Mutating a minibinder against an Asgard Ssb-like protein

The target is the single-stranded DNA binding protein Ssb-like OB fold domain-containing protein from the Asgard group.

Target sequence: MLERFPYLKISDVEIGEDVPELAVRVMKVGHPRIIRTRTGKKTQLTEVLLGDETGTTILTLWGFREAEDLAAGKIIKITDGWAKEWQGKMQLTLGRSGKMEEVPDDGTIPSTREIIEENKEDKHIK

Starting minibinder sequence: QYVIAILRFRGNIYIFRISLDGEAGLRSLDSFTNSLVRIINEADGVEVEEEEGEEEAEGEEAEEVDDETQRFFQSYLFIFRTNRRIVRRRAQ

The two are predicted to dock like this:
Amino acid sequence: MLERFPYLKISDVEIGEDVPELAVRVMKVGHPRIIRTRTGKKTQLTEVLLGDETGTTILTLWGFREAEDLAAGKIIKITDGWAKEWQGKMQLTLGRSGKMEEVPDDGTIPSTREIIEENKEDKHIK
Amino acid sequence: QYVIAILRFRGNIYIFRISLDGEAGLRSLDSFTNSLVRIINEADGVEVEEEEGEEEAEGEEAEEVDDETQRFFQSYLFIFRTNRRIVRRRAQ
Repeated sequence: MLERFPYLKISDVEIGEDVPELAVRVMKVGHPRIIRTRTGKKTQLTEVLLGDETGTTILTLWGFREAEDLAAGKIIKITDGWAKEWQGKMQLTLGRSGKMEEVPDDGTIPSTREIIEENKEDKHIK
Repeated sequence: QYVIAILRFRGNIYIFRISLDGEAGLRSLDSFTNSLVRIINEADGVEVEEEEGEEEAEGEEAEEVDDETQRFFQSYLFIFRTNRRIVRRRAQ
């Protein structure tokens, strides 16, 4: 039984790309807030700060999410996600077919503290 | 035990009763935030027609709402904090 990390790291993701498989540490789960969609409908948005050894990014969750047990410190695997642009920054979303699930922490992704220290030299953010 | 939330939004007053009992309090808070979203849409004349869950397809472009609307929705944070503190004290 061989398990490899997804072929993408946060730094590999570019706006407009599919994100077939990505494993990351949940660094912070934001509070839901209200936003307006293109059609004028208001809906809830939750932003989750994710990190790995290459950088950090934001995952956007819409409306009610399966993230009830989502918490800082956990490792999640995102499957079939999307990279989008919001307010000039790249962010991830699940879209209609995307999934996320908690996976065991096997130590291959740095701790939140280590990611923060590496992020101070972050070349991922333009 | 419960708290009464009295909120003003766009010239209307909304009154909510929110449970402070542990798990029931969390569900009451969840229901509360959903009610706020509905009120916000109705105030703009947007009829929420849901056959089922809302689709995320509009993620392509999203805009910030005005400060009044955001403050109205964010009222849940104040109530959530109050509810959690009371629950913790009773659990001890």

All structures and binding outcomes here are a computer model's predictions about the interface, not measurements.

The binder's Gln70, in helix 2, hydrogen-bonds to the backbone of target Ile34. Would Gln70Lys be predicted to mature affinity?

No, it sharply erodes predicted affinity, and the starting design remains the running best. The model cannot place this variant on the target with confidence. Lysine is longer than glutamine and cannot accept a hydrogen bond, so it may be a poor match for that stretch of backbone.

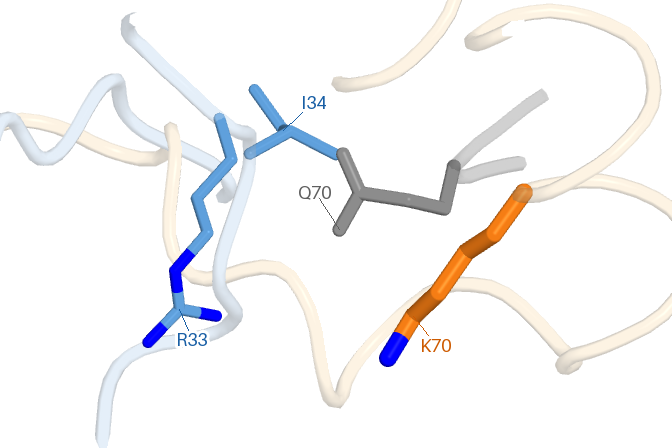
Gln70Lys beside target Arg33 and Ile34, with the old side chain gray, the new one orange and target residues blue. Each close-up shows one of several predicted models, with close polar atoms joined by dashes; some don't hold up in repeat predictions, and the text doesn't count them.

In the binder's loop, Glu64 forms a salt bridge with target Arg33. Would Glu64Asp help or hurt the modelled interaction?

It is predicted to hurt badly, and no reliable bound arrangement emerges. Aspartate keeps the negative charge but is one carbon shorter, which suggests that reach matters as well as charge.

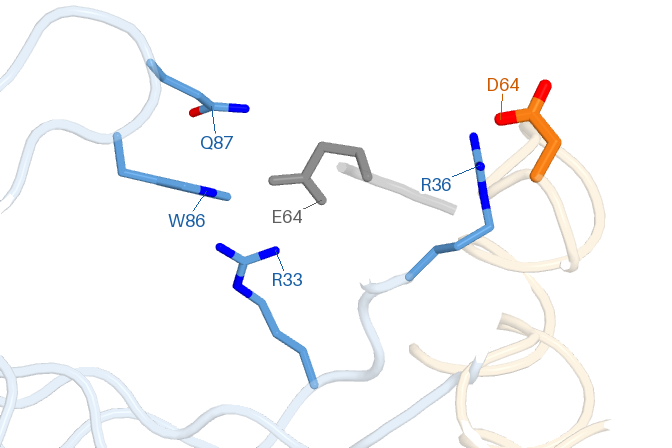
Glu64Asp with target Arg33, Arg36, Trp86 and Gln87.

Tyr76, in the binder's helix 2, has no consistent contact with the target. Which is expected to bind more strongly, Tyr76Arg or the running best?

The running best is predicted to bind more strongly. Arginine finds no lasting partner either, but the binder shifts, and its Val65 loses contact with target Arg36. The tyrosine may help indirectly, by supporting the binder's shape.

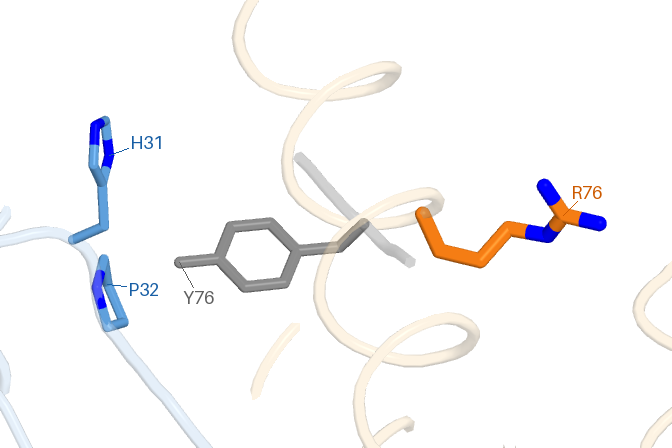
Tyr76Arg with target His31 and Pro32.

Gln70Tyr puts an aromatic ring in place of the helix 2 amide that bonds to the backbone of target Ile34. Is predicted binding preserved?

No, it is greatly reduced in the model, which leaves the binder's placement uncertain. Tyrosine can form hydrogen bonds, but its hydroxyl sits at the far end of a rigid ring and probably cannot stand in for the amide.

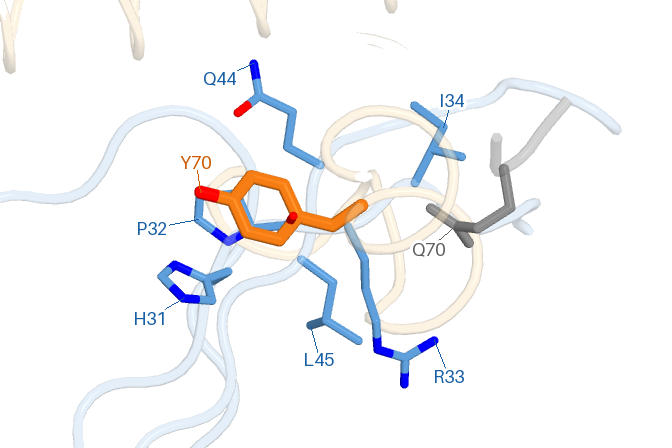
Gln70Tyr with target Pro32, Arg33, Ile34 and Gln44.

Glu64Tyr replaces the loop glutamate that pairs with target Arg33. Is it predicted to be affinity-enhancing, affinity-reducing or affinity-neutral?

Strongly affinity-reducing, by the prediction, with no dependable structure for the complex. Tyrosine has length without charge, and aspartate has charge without length. Together they suggest that this position needs both.

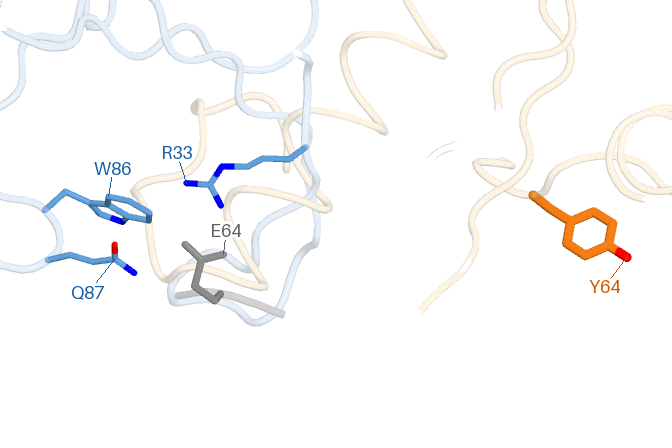
Glu64Tyr with target Arg33, Trp86 and Gln87.

Asp30, in the binder's helix 1, has no regular partner on the target. Is Asp30Asn a stronger predicted binder than the running best?

No, the two are computed to be about equivalent, and the mutation is not kept. The asparagine only grazes target Arg65 and Glu68, so the charge here seems to matter little in this design.

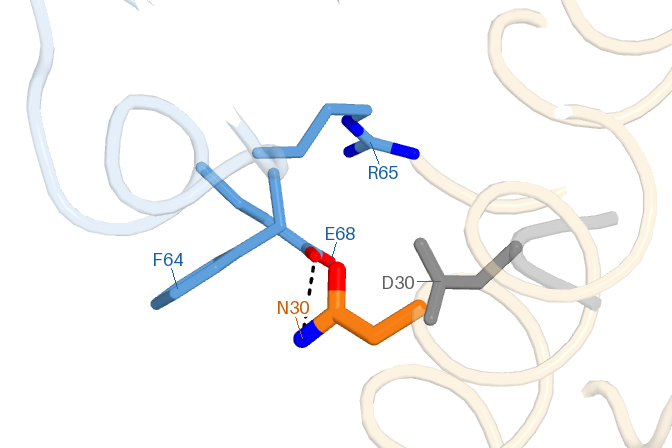
Asp30Asn with target Phe64, Arg65 and Glu68.

One turn along helix 1, the binder's Asn34 just brushes target Phe64. Would Asn34Gly count as affinity-maturing in the model?

No, predicted affinity falls steeply, and the binder has no clear placement. So faint a contact hardly explains the loss. Glycine makes the backbone more flexible and may destabilize the helix.

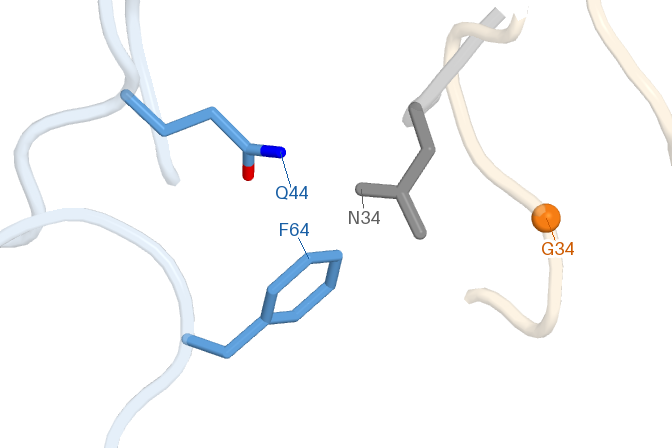
Asn34Gly with target Gln44 and Phe64.

The binder's loop residue Val65 nestles against target Ile34, Ile35, Arg36 and Lys42. Would Val65Glu be expected to help or hurt?

It hurts predicted binding severely, leaving no trustworthy model of the complex. Although arginine and lysine are nearby, the two isoleucines make this a largely nonpolar site. Burying a carboxylate there probably costs more than the positive charges return.

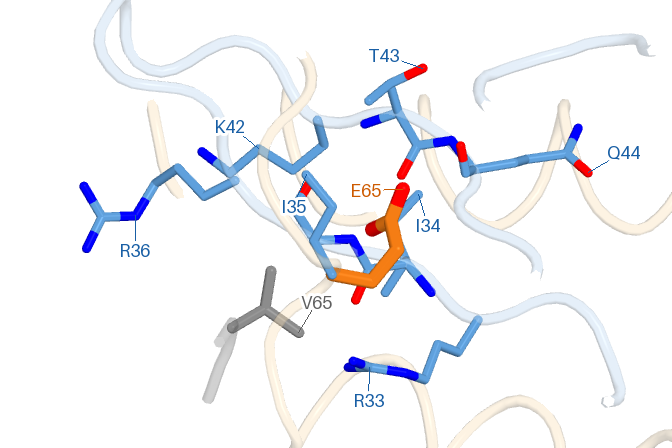
Val65Glu with target Ile34, Ile35, Arg36 and Lys42.

Gln70Met swaps the helix 2 glutamine, bonded to the backbone of target Ile34, for a side chain of similar size. How does it rank against the running best?

The running best is predicted to bind far more strongly, and the variant cannot be positioned reliably. Methionine is flexible like glutamine but lacks its amide, which points to the hydrogen bond as the feature that counts.

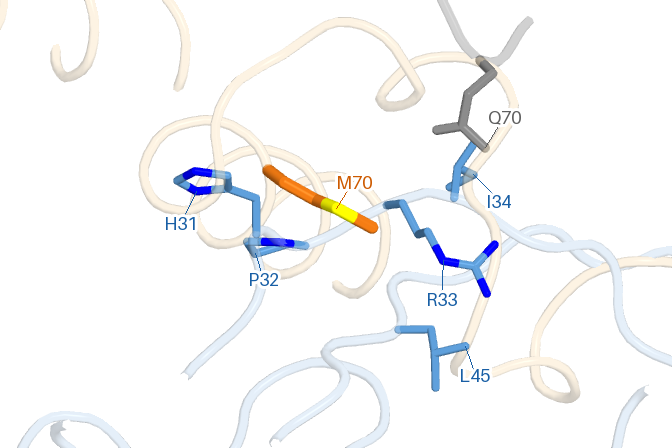
Gln70Met with target His31, Pro32, Arg33 and Ile34.

Phe73, in the binder's helix 2, lies against target Pro32, Arg33, Ile34 and Gln44. Is modelled binding preserved with Phe73Thr?

No, predicted binding is reduced, and how the variant would sit is unclear. Threonine is probably too small to cover the surface that the phenyl ring spans.

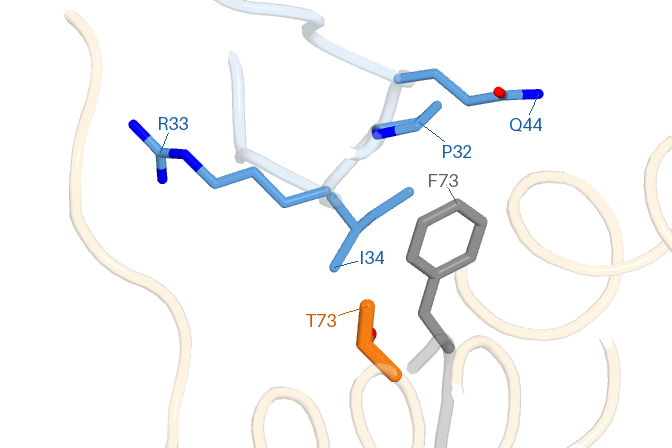
Phe73Thr with target Pro32, Arg33, Ile34 and Gln44.

Farther along helix 2, the binder's Arg85 has no consistent contact with the target. Does the model class Arg85Ser as enhancing, reducing or neutral for affinity?

It enhances predicted affinity by a large margin, and this design becomes the running best. Serine makes no lasting contact itself. Elsewhere, binder Leu36 now rests on target Phe64 and binder Gln70 adds packing against target Ile34, although binder Arg10 comes close to the similarly charged target Lys42. Removing a long, charged side chain may let the helices settle better, but the contacts do not show how.

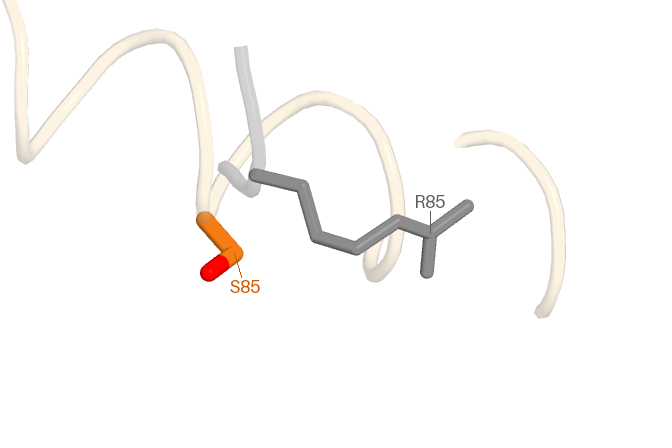
Arg85Ser, with no target residue near enough to draw.

With Ser85 carried forward, Val87Ile changes another helix 2 residue that lacks a regular target partner. Is this variant a stronger predicted binder than the running best?

Yes, it is predicted to be stronger, and the running best now carries both mutations. Isoleucine also stays off the target, while binder Glu56 loses its packing against target Trp62 and its hydrogen bond to target Thr93. These changes do not explain the gain; the extra carbon may improve packing within the binder.

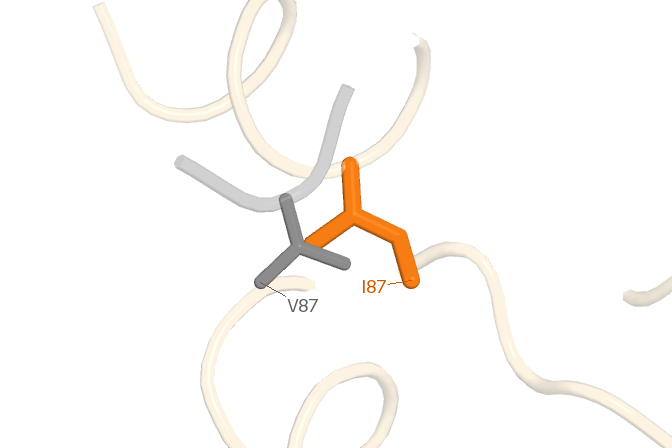
Val87Ile, with no target residue close enough to show.

In the running best, Thr33 of helix 1 sits against target Phe64 and Arg65. Would Thr33Asp be predicted to mature affinity?

No, it erodes computed affinity heavily. Aspartate keeps both contacts and adds a salt bridge to Arg65, while binder Asp66 gains one to target Lys42. However, binder Leu36 and Val37 come off target Phe64, and binder Ile40 loses its backbone hydrogen bond to Lys42. A polar group in place of threonine's methyl-bearing branch may unsettle the nonpolar cluster, and the new salt bridges apparently do not compensate.

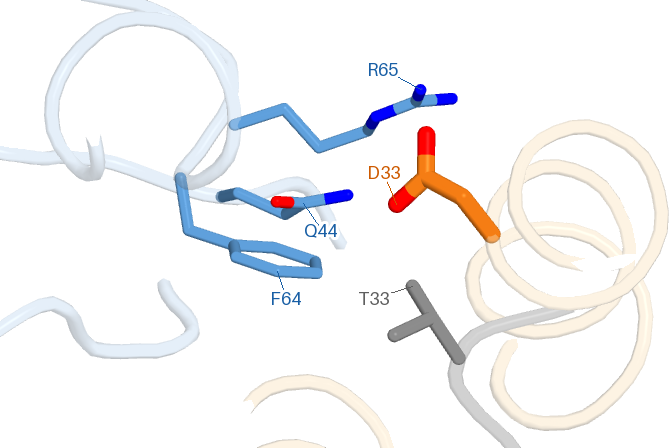
Thr33Asp with target Gln44, Phe64 and Arg65.

Thr33Asn puts a neutral amide at the same binder position, where threonine touches target Phe64 and Arg65. Would it help or hurt in the model?

It hurts predicted binding greatly. Asparagine keeps only the Phe64 contact. Binder Arg88 loses its salt bridge to target Glu68, though binder Arg84 gains one to target Asp69. Since charged and neutral replacements both fare poorly, threonine's branched, partly nonpolar shape is probably what suits this site.

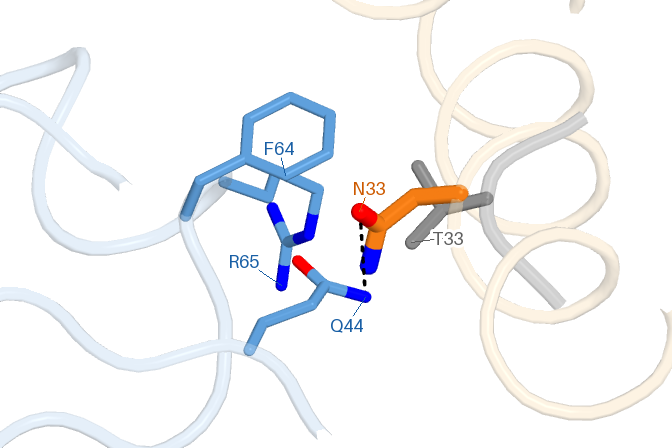
Thr33Asn with target Gln44, Phe64 and Arg65.

The binder's Gln70 now presses against target Arg33 and Ile34 while still bonding to the Ile34 backbone. Which should bind more strongly in the model, Gln70Phe or the running best?

The running best, by a wide predicted margin. The variant has no convincing bound position. Even in the improved design, nonpolar bulk seems unable to replace glutamine's hydrogen bond.

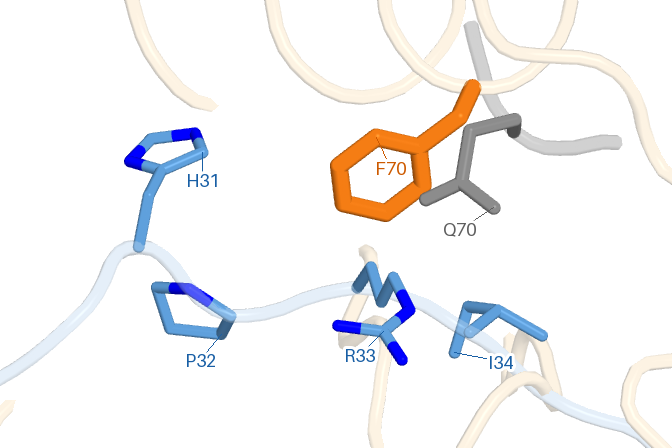
Gln70Phe with target His31, Pro32, Arg33 and Ile34.

Gly53, in the binder's loop, makes no sustained contact with the target. Is predicted binding preserved with Gly53Ala?

Yes, it is essentially preserved in the model, and the running best is unchanged. Alanine gains no stable contact, and the loop seems to have room for a methyl group.

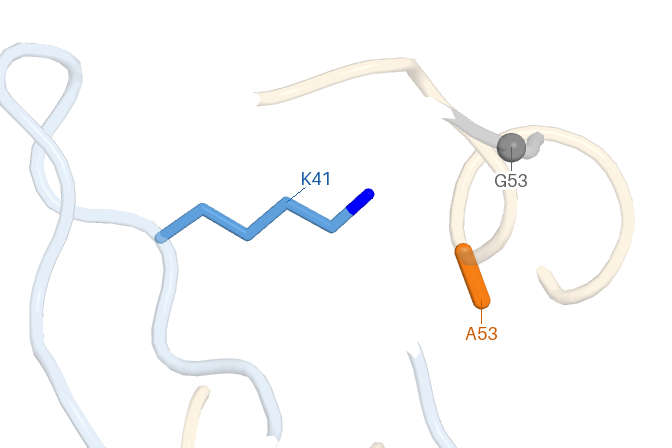
Gly53Ala with target Lys41.

Glu50, in the same binder loop, also lacks a regular target partner. Is Glu50Arg expected to raise affinity, lower it or leave it alone?

It is predicted to be affinity-neutral and is not carried forward. Arginine does not engage the target either, so this position is probably too far away for a charge reversal to matter.

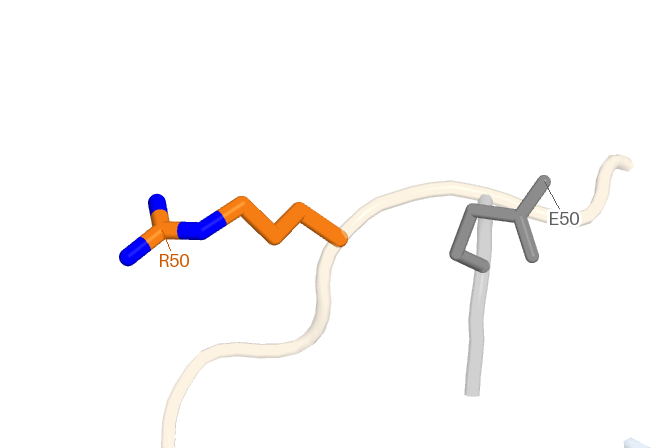
Glu50Arg, with no target residue near enough to draw.

The best design overall carries Arg85Ser and Val87Ile. Its interface is modelled with confidence, and it is predicted to bind far better than the starting design.

Final sequence: QYVIAILRFRGNIYIFRISLDGEAGLRSLDSFTNSLVRIINEADGVEVEEEEGEEEAEGEEAEEVDDETQRFFQSYLFIFRTNRSIIRRRAQ

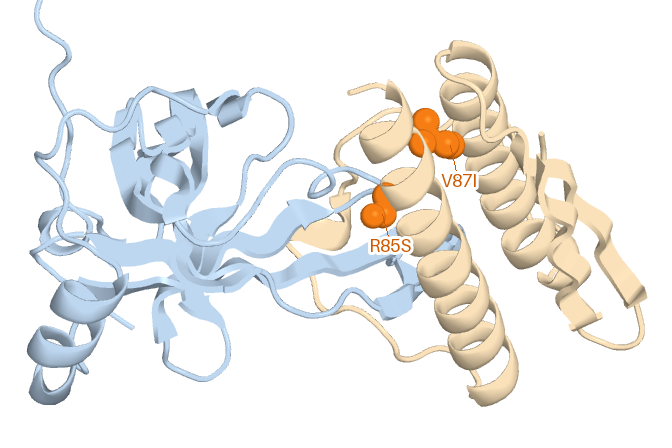
The final complex, with the target pale blue, the binder pale orange and the side chains from Arg85Ser and Val87Ile as orange spheres.

What does this target want from a binder? The predictions favor a close fit along target Pro32 to Arg36. Binder position 70 prefers glutamine, bonded to the target backbone, over lysine, tyrosine, methionine or phenylalanine. Around it, they favor a broad aromatic ring at 73, a nonpolar valine at 65 and the reach and charge of glutamate at 64, although that residue's starting salt bridge is not seen in the final model.

At target Phe64, the predictions favor a cluster of binder Thr33, Leu36 and Val37. Binder Ile40, Asn41 and Asp44 also engage target Lys42, and binder Arg84 and Arg88 meet the acidic patch at target Glu68 and Asp69, though no mutation tests those five positions.

The predictions argue against aspartate or asparagine at binder position 33, glycine at 34, glutamate at 65 and arginine at 76, and against trading nonpolar packing for salt bridges. They favor keeping the contact residues intact, with serine at 85 and isoleucine at 87, both of which appear to help without touching the target.